# Fitting a minibinder to the PqqA binding protein

The site on the PqqA binding protein of Alphaproteobacteria posed a problem of mixed chemistry. Its strands carried the hydrophobic side chains of valine and leucine among lysines, arginine and aspartate, with more charges in the adjoining loops. A binder had to cover the nonpolar surface without stranding charged groups away from water or a partner.

Target sequence: MRCALVPARRALLCLCVAGHDPAGRLRAGNRRVTTESAVPAFRRGAKFRFDAVRDAWVLLAPEKLFMPDEIAVEILKLIDGTRSIDAIVDDLAARFEAPRDMIATDVVAALEDLATRGTLTLAEPS

Starting minibinder, 75 residues: QPKSGYGLIDIFQYYIKYGLSEEAKKELEKFFSDEEKKLLEEMLDIFENYDPYDDAFWDKAFEIADKLNALRAAQ

Co-folded model of the target and the binder:
Amino acid sequence: MRCALVPARRALLCLCVAGHDPAGRLRAGNRRVTTESAVPAFRRGAKFRFDAVRDAWVLLAPEKLFMPDEIAVEILKLIDGTRSIDAIVDDLAARFEAPRDMIATDVVAALEDLATRGTLTLAEPS
Amino acid sequence: QPKSGYGLIDIFQYYIKYGLSEEAKKELEKFFSDEEKKLLEEMLDIFENYDPYDDAFWDKAFEIADKLNALRAAQ
Repeated sequence: MRCALVPARRALLCLCVAGHDPAGRLRAGNRRVTTESAVPAFRRGAKFRFDAVRDAWVLLAPEKLFMPDEIAVEILKLIDGTRSIDAIVDDLAARFEAPRDMIATDVVAALEDLATRGTLTLAEPS
Repeated sequence: QPKSGYGLIDIFQYYIKYGLSEEAKKELEKFFSDEEKKLLEEMLDIFENYDPYDDAFWDKAFEIADKLNALRAAQ
């Protein structure tokens, strides 16, 4: 998995060992045809928040906690339940001056991993 | 400076790793003053007794964390 946004590969986010598979089509889980029209939203029980004690952003979920790296934090900051992956990628591409297709690949992979971990949903617009 | 004290994230990490046996709780309490221990017990009560899928779960936990931070700032 290529990491256009992450200067060093982060095993945590690149550990999307697609836990495959099975499942149907519009899956929050692994391997899907996740398109850029999908809209990520934090799941009930998930909370993305800055923690002043640790001076770091954290992603909290029922019975688990994730410490996203610097690039994942920027992706997560753009999740508002209405913004599509397309809009997120456009924002990041403009800010990081990296090829859009690399950013899109990394963003989709990160969001699919987080959806597999039960922290967010990826809903296709009707 | 907050980094030297156990905050919400540290308490939650401890809870999910060790649970709340009497021994685990005693070890955790070593990082809290007597005044802070009431807030620690309230936070652990949230973790044990409230539905983590309820939208209010983290809101309640962060309210207690804010009180803990305020208590520490006054010391």

Every structure, gain and loss described here was computed rather than measured. Each design was made from, and compared with, the best one so far, called the working design. All mutations were in the binder.

## 1. I9V

In helix 1, binder I9 lay against target D51, R54, V58 and L60. Shortening it to valine was predicted to improve binding, and this became the working design. V9 kept the other contacts but exchanged target L60 for L65, while binder W58 gained contact with target G45. The smaller branched side chain may have let the binder settle more comfortably.

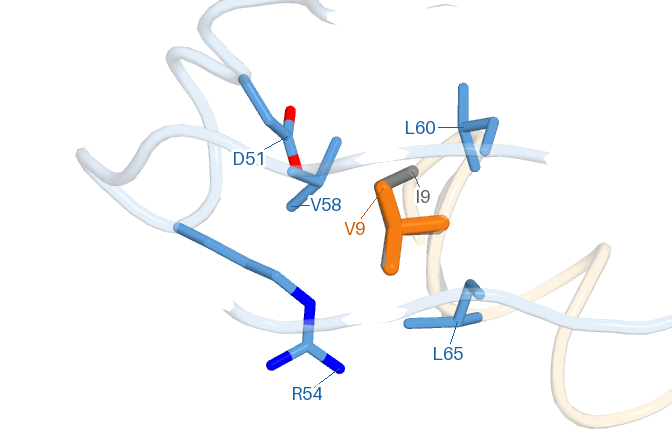
I9V, with the old side chain in gray, the new one in orange, and target D51, R54, V58, L60 and L65 in blue. In every panel, a dashed line is a polar contact in that particular model; the text goes by what most predictions agree on, which may be fewer bonds.

## 2. F12Y, F62D

Binder F12 touched target L60, E63 and L65, while F62 in helix 4 covered target K47, R49 and L60. Changing them to tyrosine and aspartate brought a large predicted loss. No reliable complex emerged. Replacing a ring with a charge beside target L60 was a plausible cause, although the mutations were not separated.

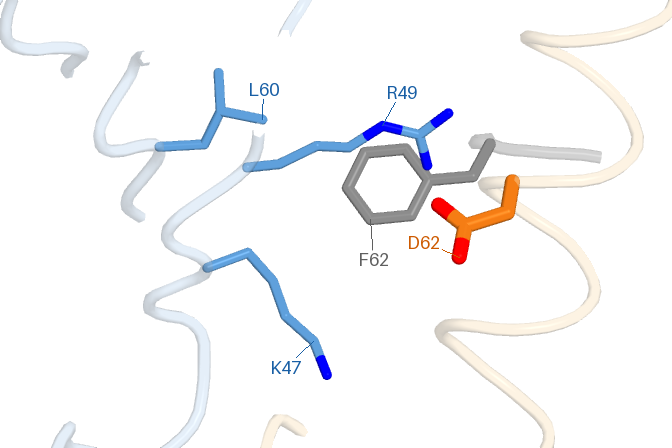
F62D beside target K47, R49 and L60.

## 3. S4E, P52Q, Y53E

Among these binder loop residues, S4 grazed target V53, P52 and Y53 rested on target P62, and Y53 made a backbone hydrogen bond to target R44. The polar replacements were expected to reduce affinity sharply. The binder could not be placed with confidence, perhaps because flexible polar side chains covered the target's proline poorly.

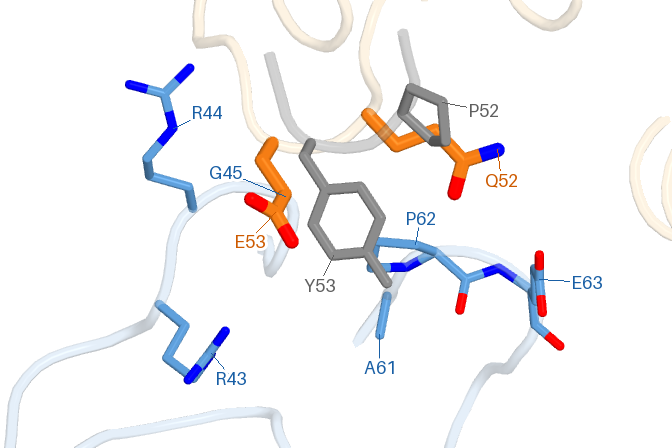
P52Q and Y53E, with target residues including R44 and P62.

## 4. V9A, F62L

Binder V9 contacted target D51, R54, V58 and L65, and binder F62 met target K47, R49 and L60. Shrinking both was predicted to impair binding severely. The binding geometry became uncertain. Both replacements were still nonpolar, suggesting that size or shape mattered at one position or both.

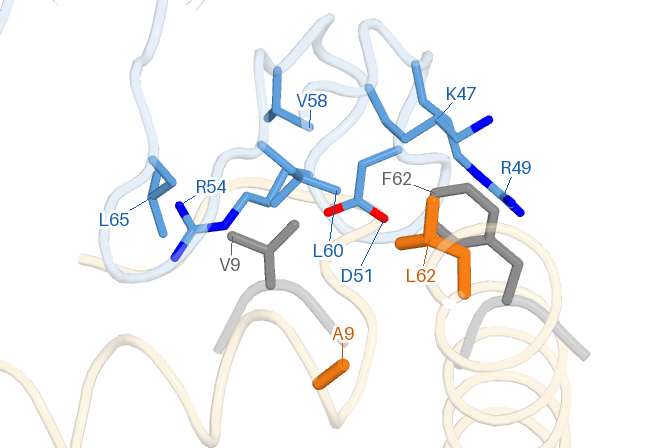
V9A and F62L, with target residues including R49, R54, V58 and L60.

## 5. L8F, F12Y, Q13E

In the binder's first helix, L8 had no lasting target contact, F12 touched target L60, E63 and L65, and Q13 hydrogen-bonded to target R54. Together, the mutations were predicted to boost binding greatly, and all entered the working design.

F8 now reached target L60. Y12 stayed on that leucine and hydrogen-bonded to the backbone of target A61 and E63. E13 formed a salt bridge with target R54 and touched target L65, while binder W58 gained contact with target A61. Broader packing, a satisfied hydroxyl and charge pairing could each have contributed. The presence of Y12 here also pointed to F62D as the likelier problem in design 2.

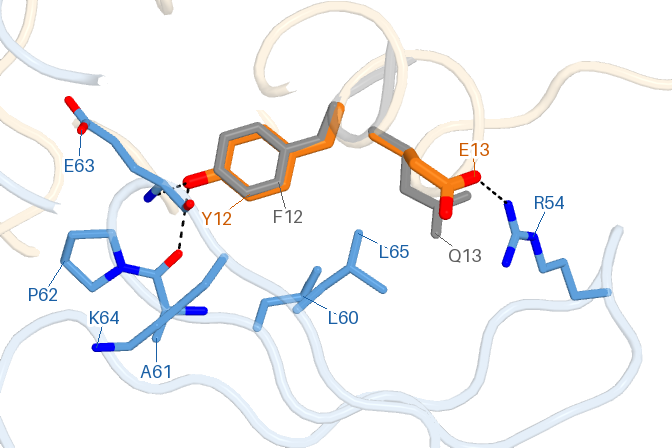
F12Y and Q13E, with target residues including R54, L60, A61 and E63.

## 6. V9Y, N69V, R72D

Binder V9 sat against target D51, R54 and V58, whereas N69 and R72 in helix 4 only brushed target V53. This combination was expected to hurt badly, and it yielded no dependable placement. Tyrosine may have been too bulky for position 9, but the helix 4 mutations could also have played a part.

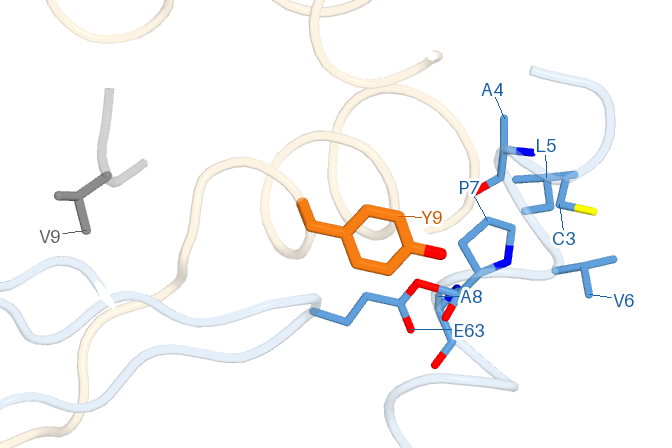
V9Y, with target C3 through A8 and E63.

## 7. Y15M, F62V, A65S

On the binder, Y15 lacked a consistent target contact, F62 covered target K47, R49 and L60, and A65 just reached target R49. The mutations produced a large predicted loss. V62 merely skimmed target R49, and neither M15 nor S65 held a contact. The binder shifted, losing the Y12 hydrogen bond to target E63 and both the hydrogen bond and packing of W58 with target G45. Removing the ring may have unseated these other contacts.

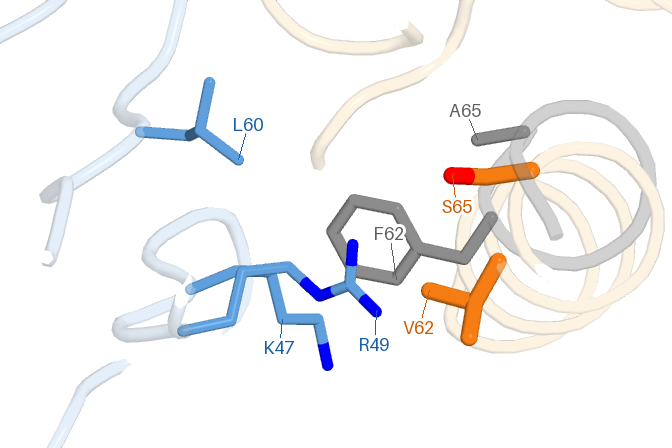
F62V and A65S, with target K47, R49 and L60.

## 8. G19M, Y53V, D66Y

Binder G19 lay in a loop with no regular target partner, binder Y53 rested on target P62, and D66 in helix 4 formed a salt bridge with target R49. Replacing all three was predicted to diminish binding drastically. No clear binding arrangement remained. Lost aromatic packing, a lost charge pair and reduced loop flexibility were all possible causes.

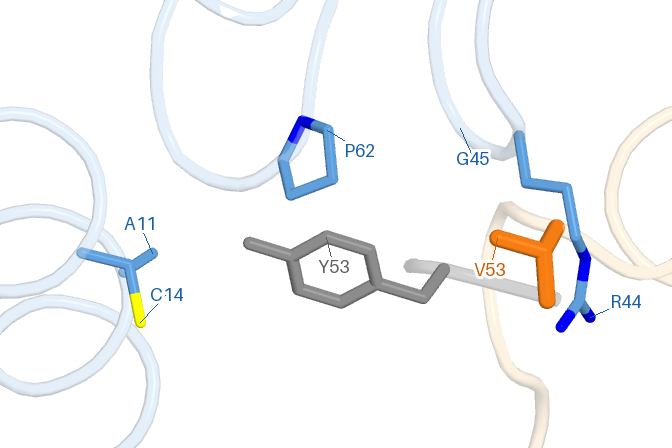
Y53V, with target residues including R44, G45 and P62.

## 9. D55E, A65G

In helix 4, binder D55 formed a salt bridge with target K47, and binder A65 lightly touched target R49. The pair of mutations gave a predicted gain and joined the working design. E55 preserved the salt bridge, while G65 had no persistent contact. Glutamate's extra reach may have suited the lysine, but the contacts did not clearly explain the gain.

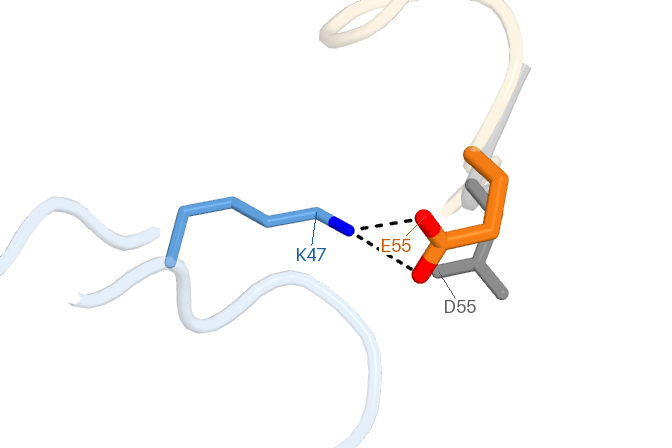
D55E beside target K47.

## 10. F8W

Binder F8 leaned on target L60. Enlarging it to tryptophan was expected to reduce affinity greatly. The complex could no longer be modelled reliably, suggesting that a space able to hold leucine or phenylalanine could not accept the fused rings.

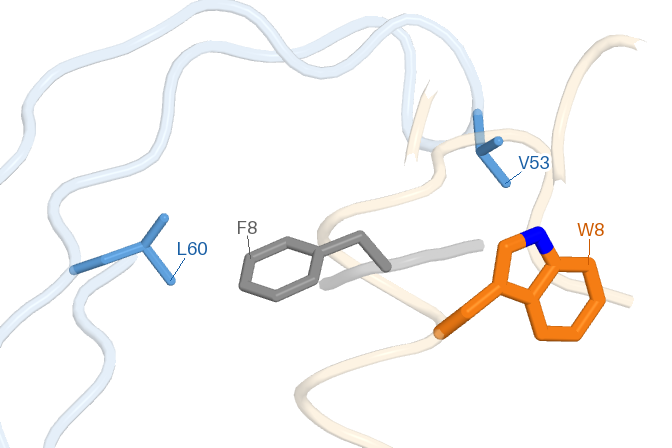
F8W, with target V53 and L60.

## 11. F62W

Binder F62 lay across target K47, R49 and L60. Tryptophan here was predicted to impair binding severely. The binder adopted a different orientation, with W62 against target G45, A46, A61, P62 and G118 and hydrogen-bonded to the G118 backbone. These contacts probably reflected displacement from a site too tight for the larger ring system, so aromatic character alone seemed insufficient.

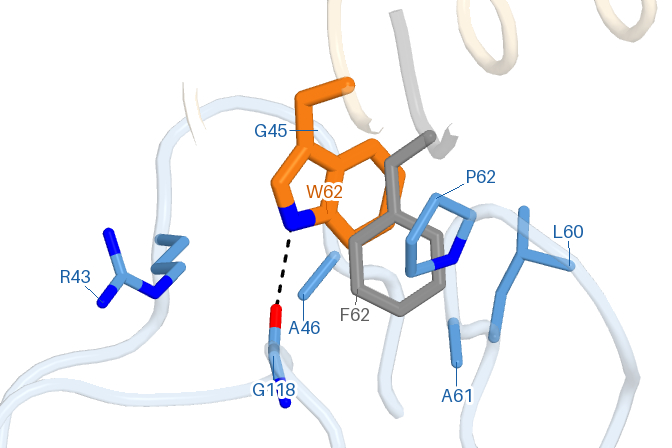
F62W, with target residues including G45, A46, A61, P62 and G118.

## 12. Y53H

Binder Y53 packed against target R44 and P62 and made a backbone hydrogen bond to R44. Histidine caused a large predicted loss and left the binder's position unresolved. Since histidine offered the same backbone groups, its smaller, more polar ring was the likely weakness.

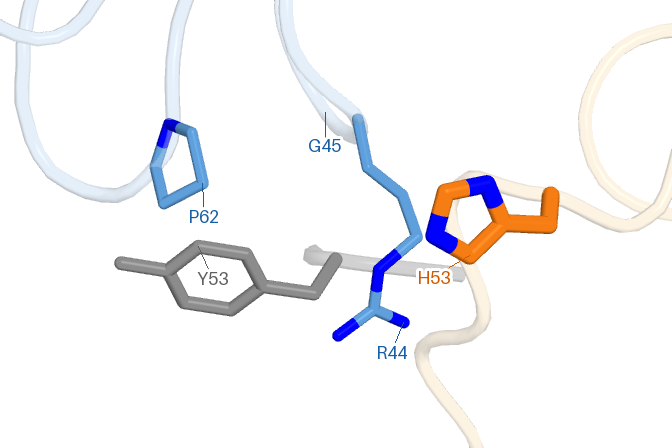
Y53H, with target R44, G45 and P62.

## 13. P52Y

Binder P52 sat against target P62. Mutation to tyrosine was expected to hurt, though less than Y53H had. Y52 retained that contact and added packing and a hydrogen bond with target E63. The binder shifted, and its E13 gained contact with target L65. The added contacts did not account for the loss; proline's rigidity may have been worth more to the loop.

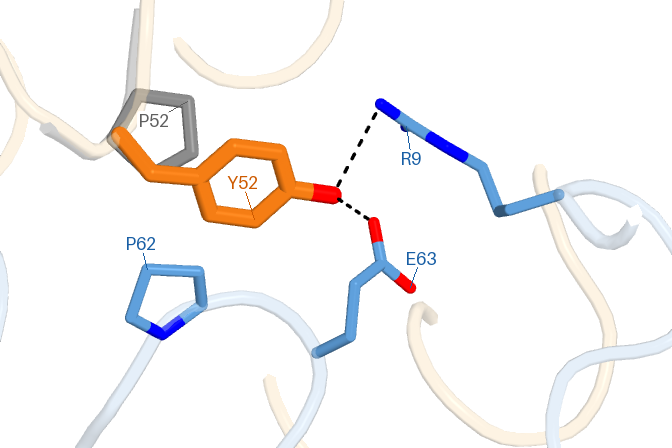
P52Y, with target R9, P62 and E63.

## 14. G5N, V9I, F62V

The binder's loop residue G5 grazed target V53, its V9 met target D51, R54, V58 and L65, and its F62 covered target K47, R49 and L60. These mutations were predicted to diminish binding steeply, and no convincing complex formed. Isoleucine had been accommodated in the starting design, so suspicion fell mainly on F62V, shared with design 7, without excluding G5N.

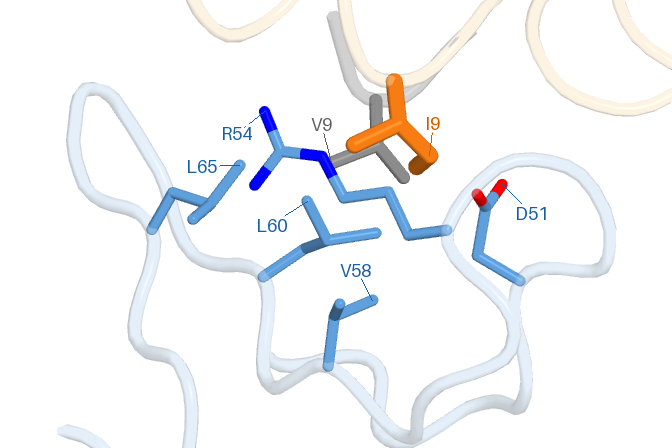
V9I, with target D51, R54, V58, L60 and L65.

## 15. V9R, Y12I, F62I

Binder V9 occupied the patch around target R54 and V58. Binder Y12 and F62 both touched target L60, with Y12 also hydrogen-bonding to the backbone of target A61 and E63. A large predicted loss followed their replacement, with no trustworthy geometry. The design removed two rings and a hydroxyl and put a positive charge near target R54, any of which could have been costly.

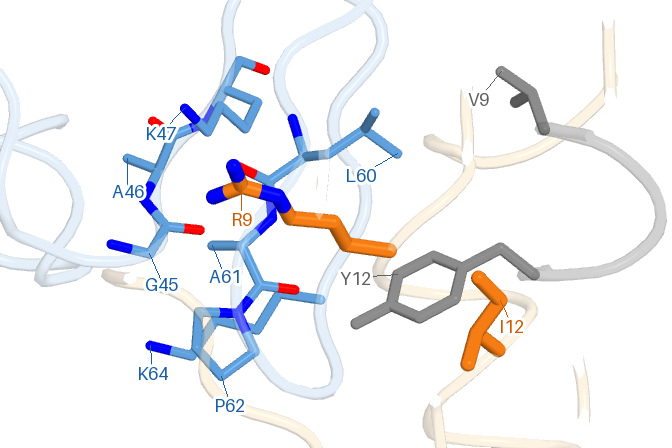
Y12I and V9R, with target residues including K47, L60, A61 and K64.

## 16. Y53I, F62D

Binder Y53 engaged target R44 and P62, while binder F62 spanned target K47, R49 and L60. Substituting isoleucine and aspartate was expected to reduce affinity sharply, so the working design stood. New contacts could not be assigned with confidence. Losing both rings probably removed needed packing, consistent with the other variants at these positions.

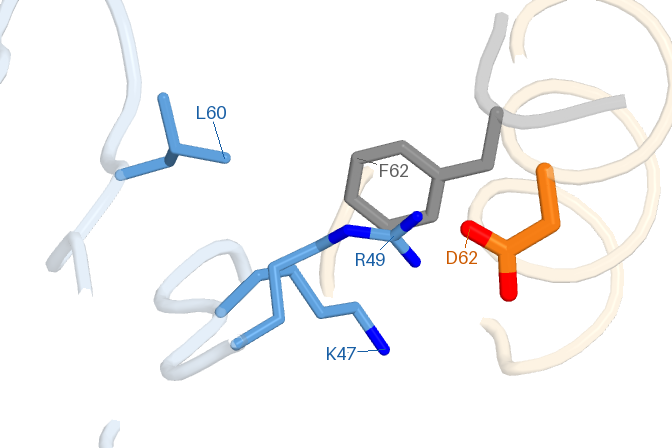
F62D, with target K47, R49 and L60.

## What the target wanted from a binder

Design 9 was the best overall, with a large predicted gain over the start and a confidently modelled interface. It carried L8F, I9V, F12Y, Q13E, D55E and A65G.

Final sequence: QPKSGYGFVDIYEYYIKYGLSEEAKKELEKFFSDEEKKLLEEMLDIFENYDPYDEAFWDKAFEIGDKLNALRAAQ

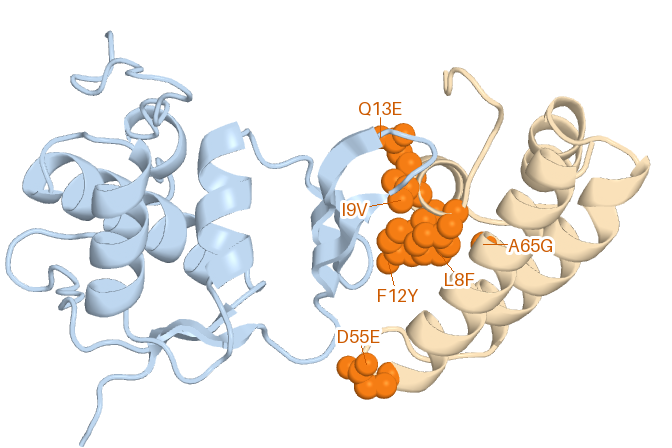
The final complex, with the target in pale blue, the binder in pale orange and side chains that differ from the start as orange spheres.

The predictions favored an aromatic cluster of binder F8, Y12, W58 and F62 around target L60, with Y12 and W58 also hydrogen-bonding to the target backbone. They favored a compact valine at binder position 9, and proline and tyrosine at positions 52 and 53 against target P62. Binder I16, never varied, covered target E63 and K64. Acidic side chains met the surrounding positive charges: binder D10 and E13 paired with target R54, and binder E55 with target K47, although none was tested alone.

The clearest changes to avoid, each predicted to impair binding by itself, were tryptophan at binder position 8 or 62, histidine at 53 and tyrosine at 52. Combined mutations argued less directly against aliphatic or acidic residues at 53 and 62, and against very small, bulky or positively charged residues at 9.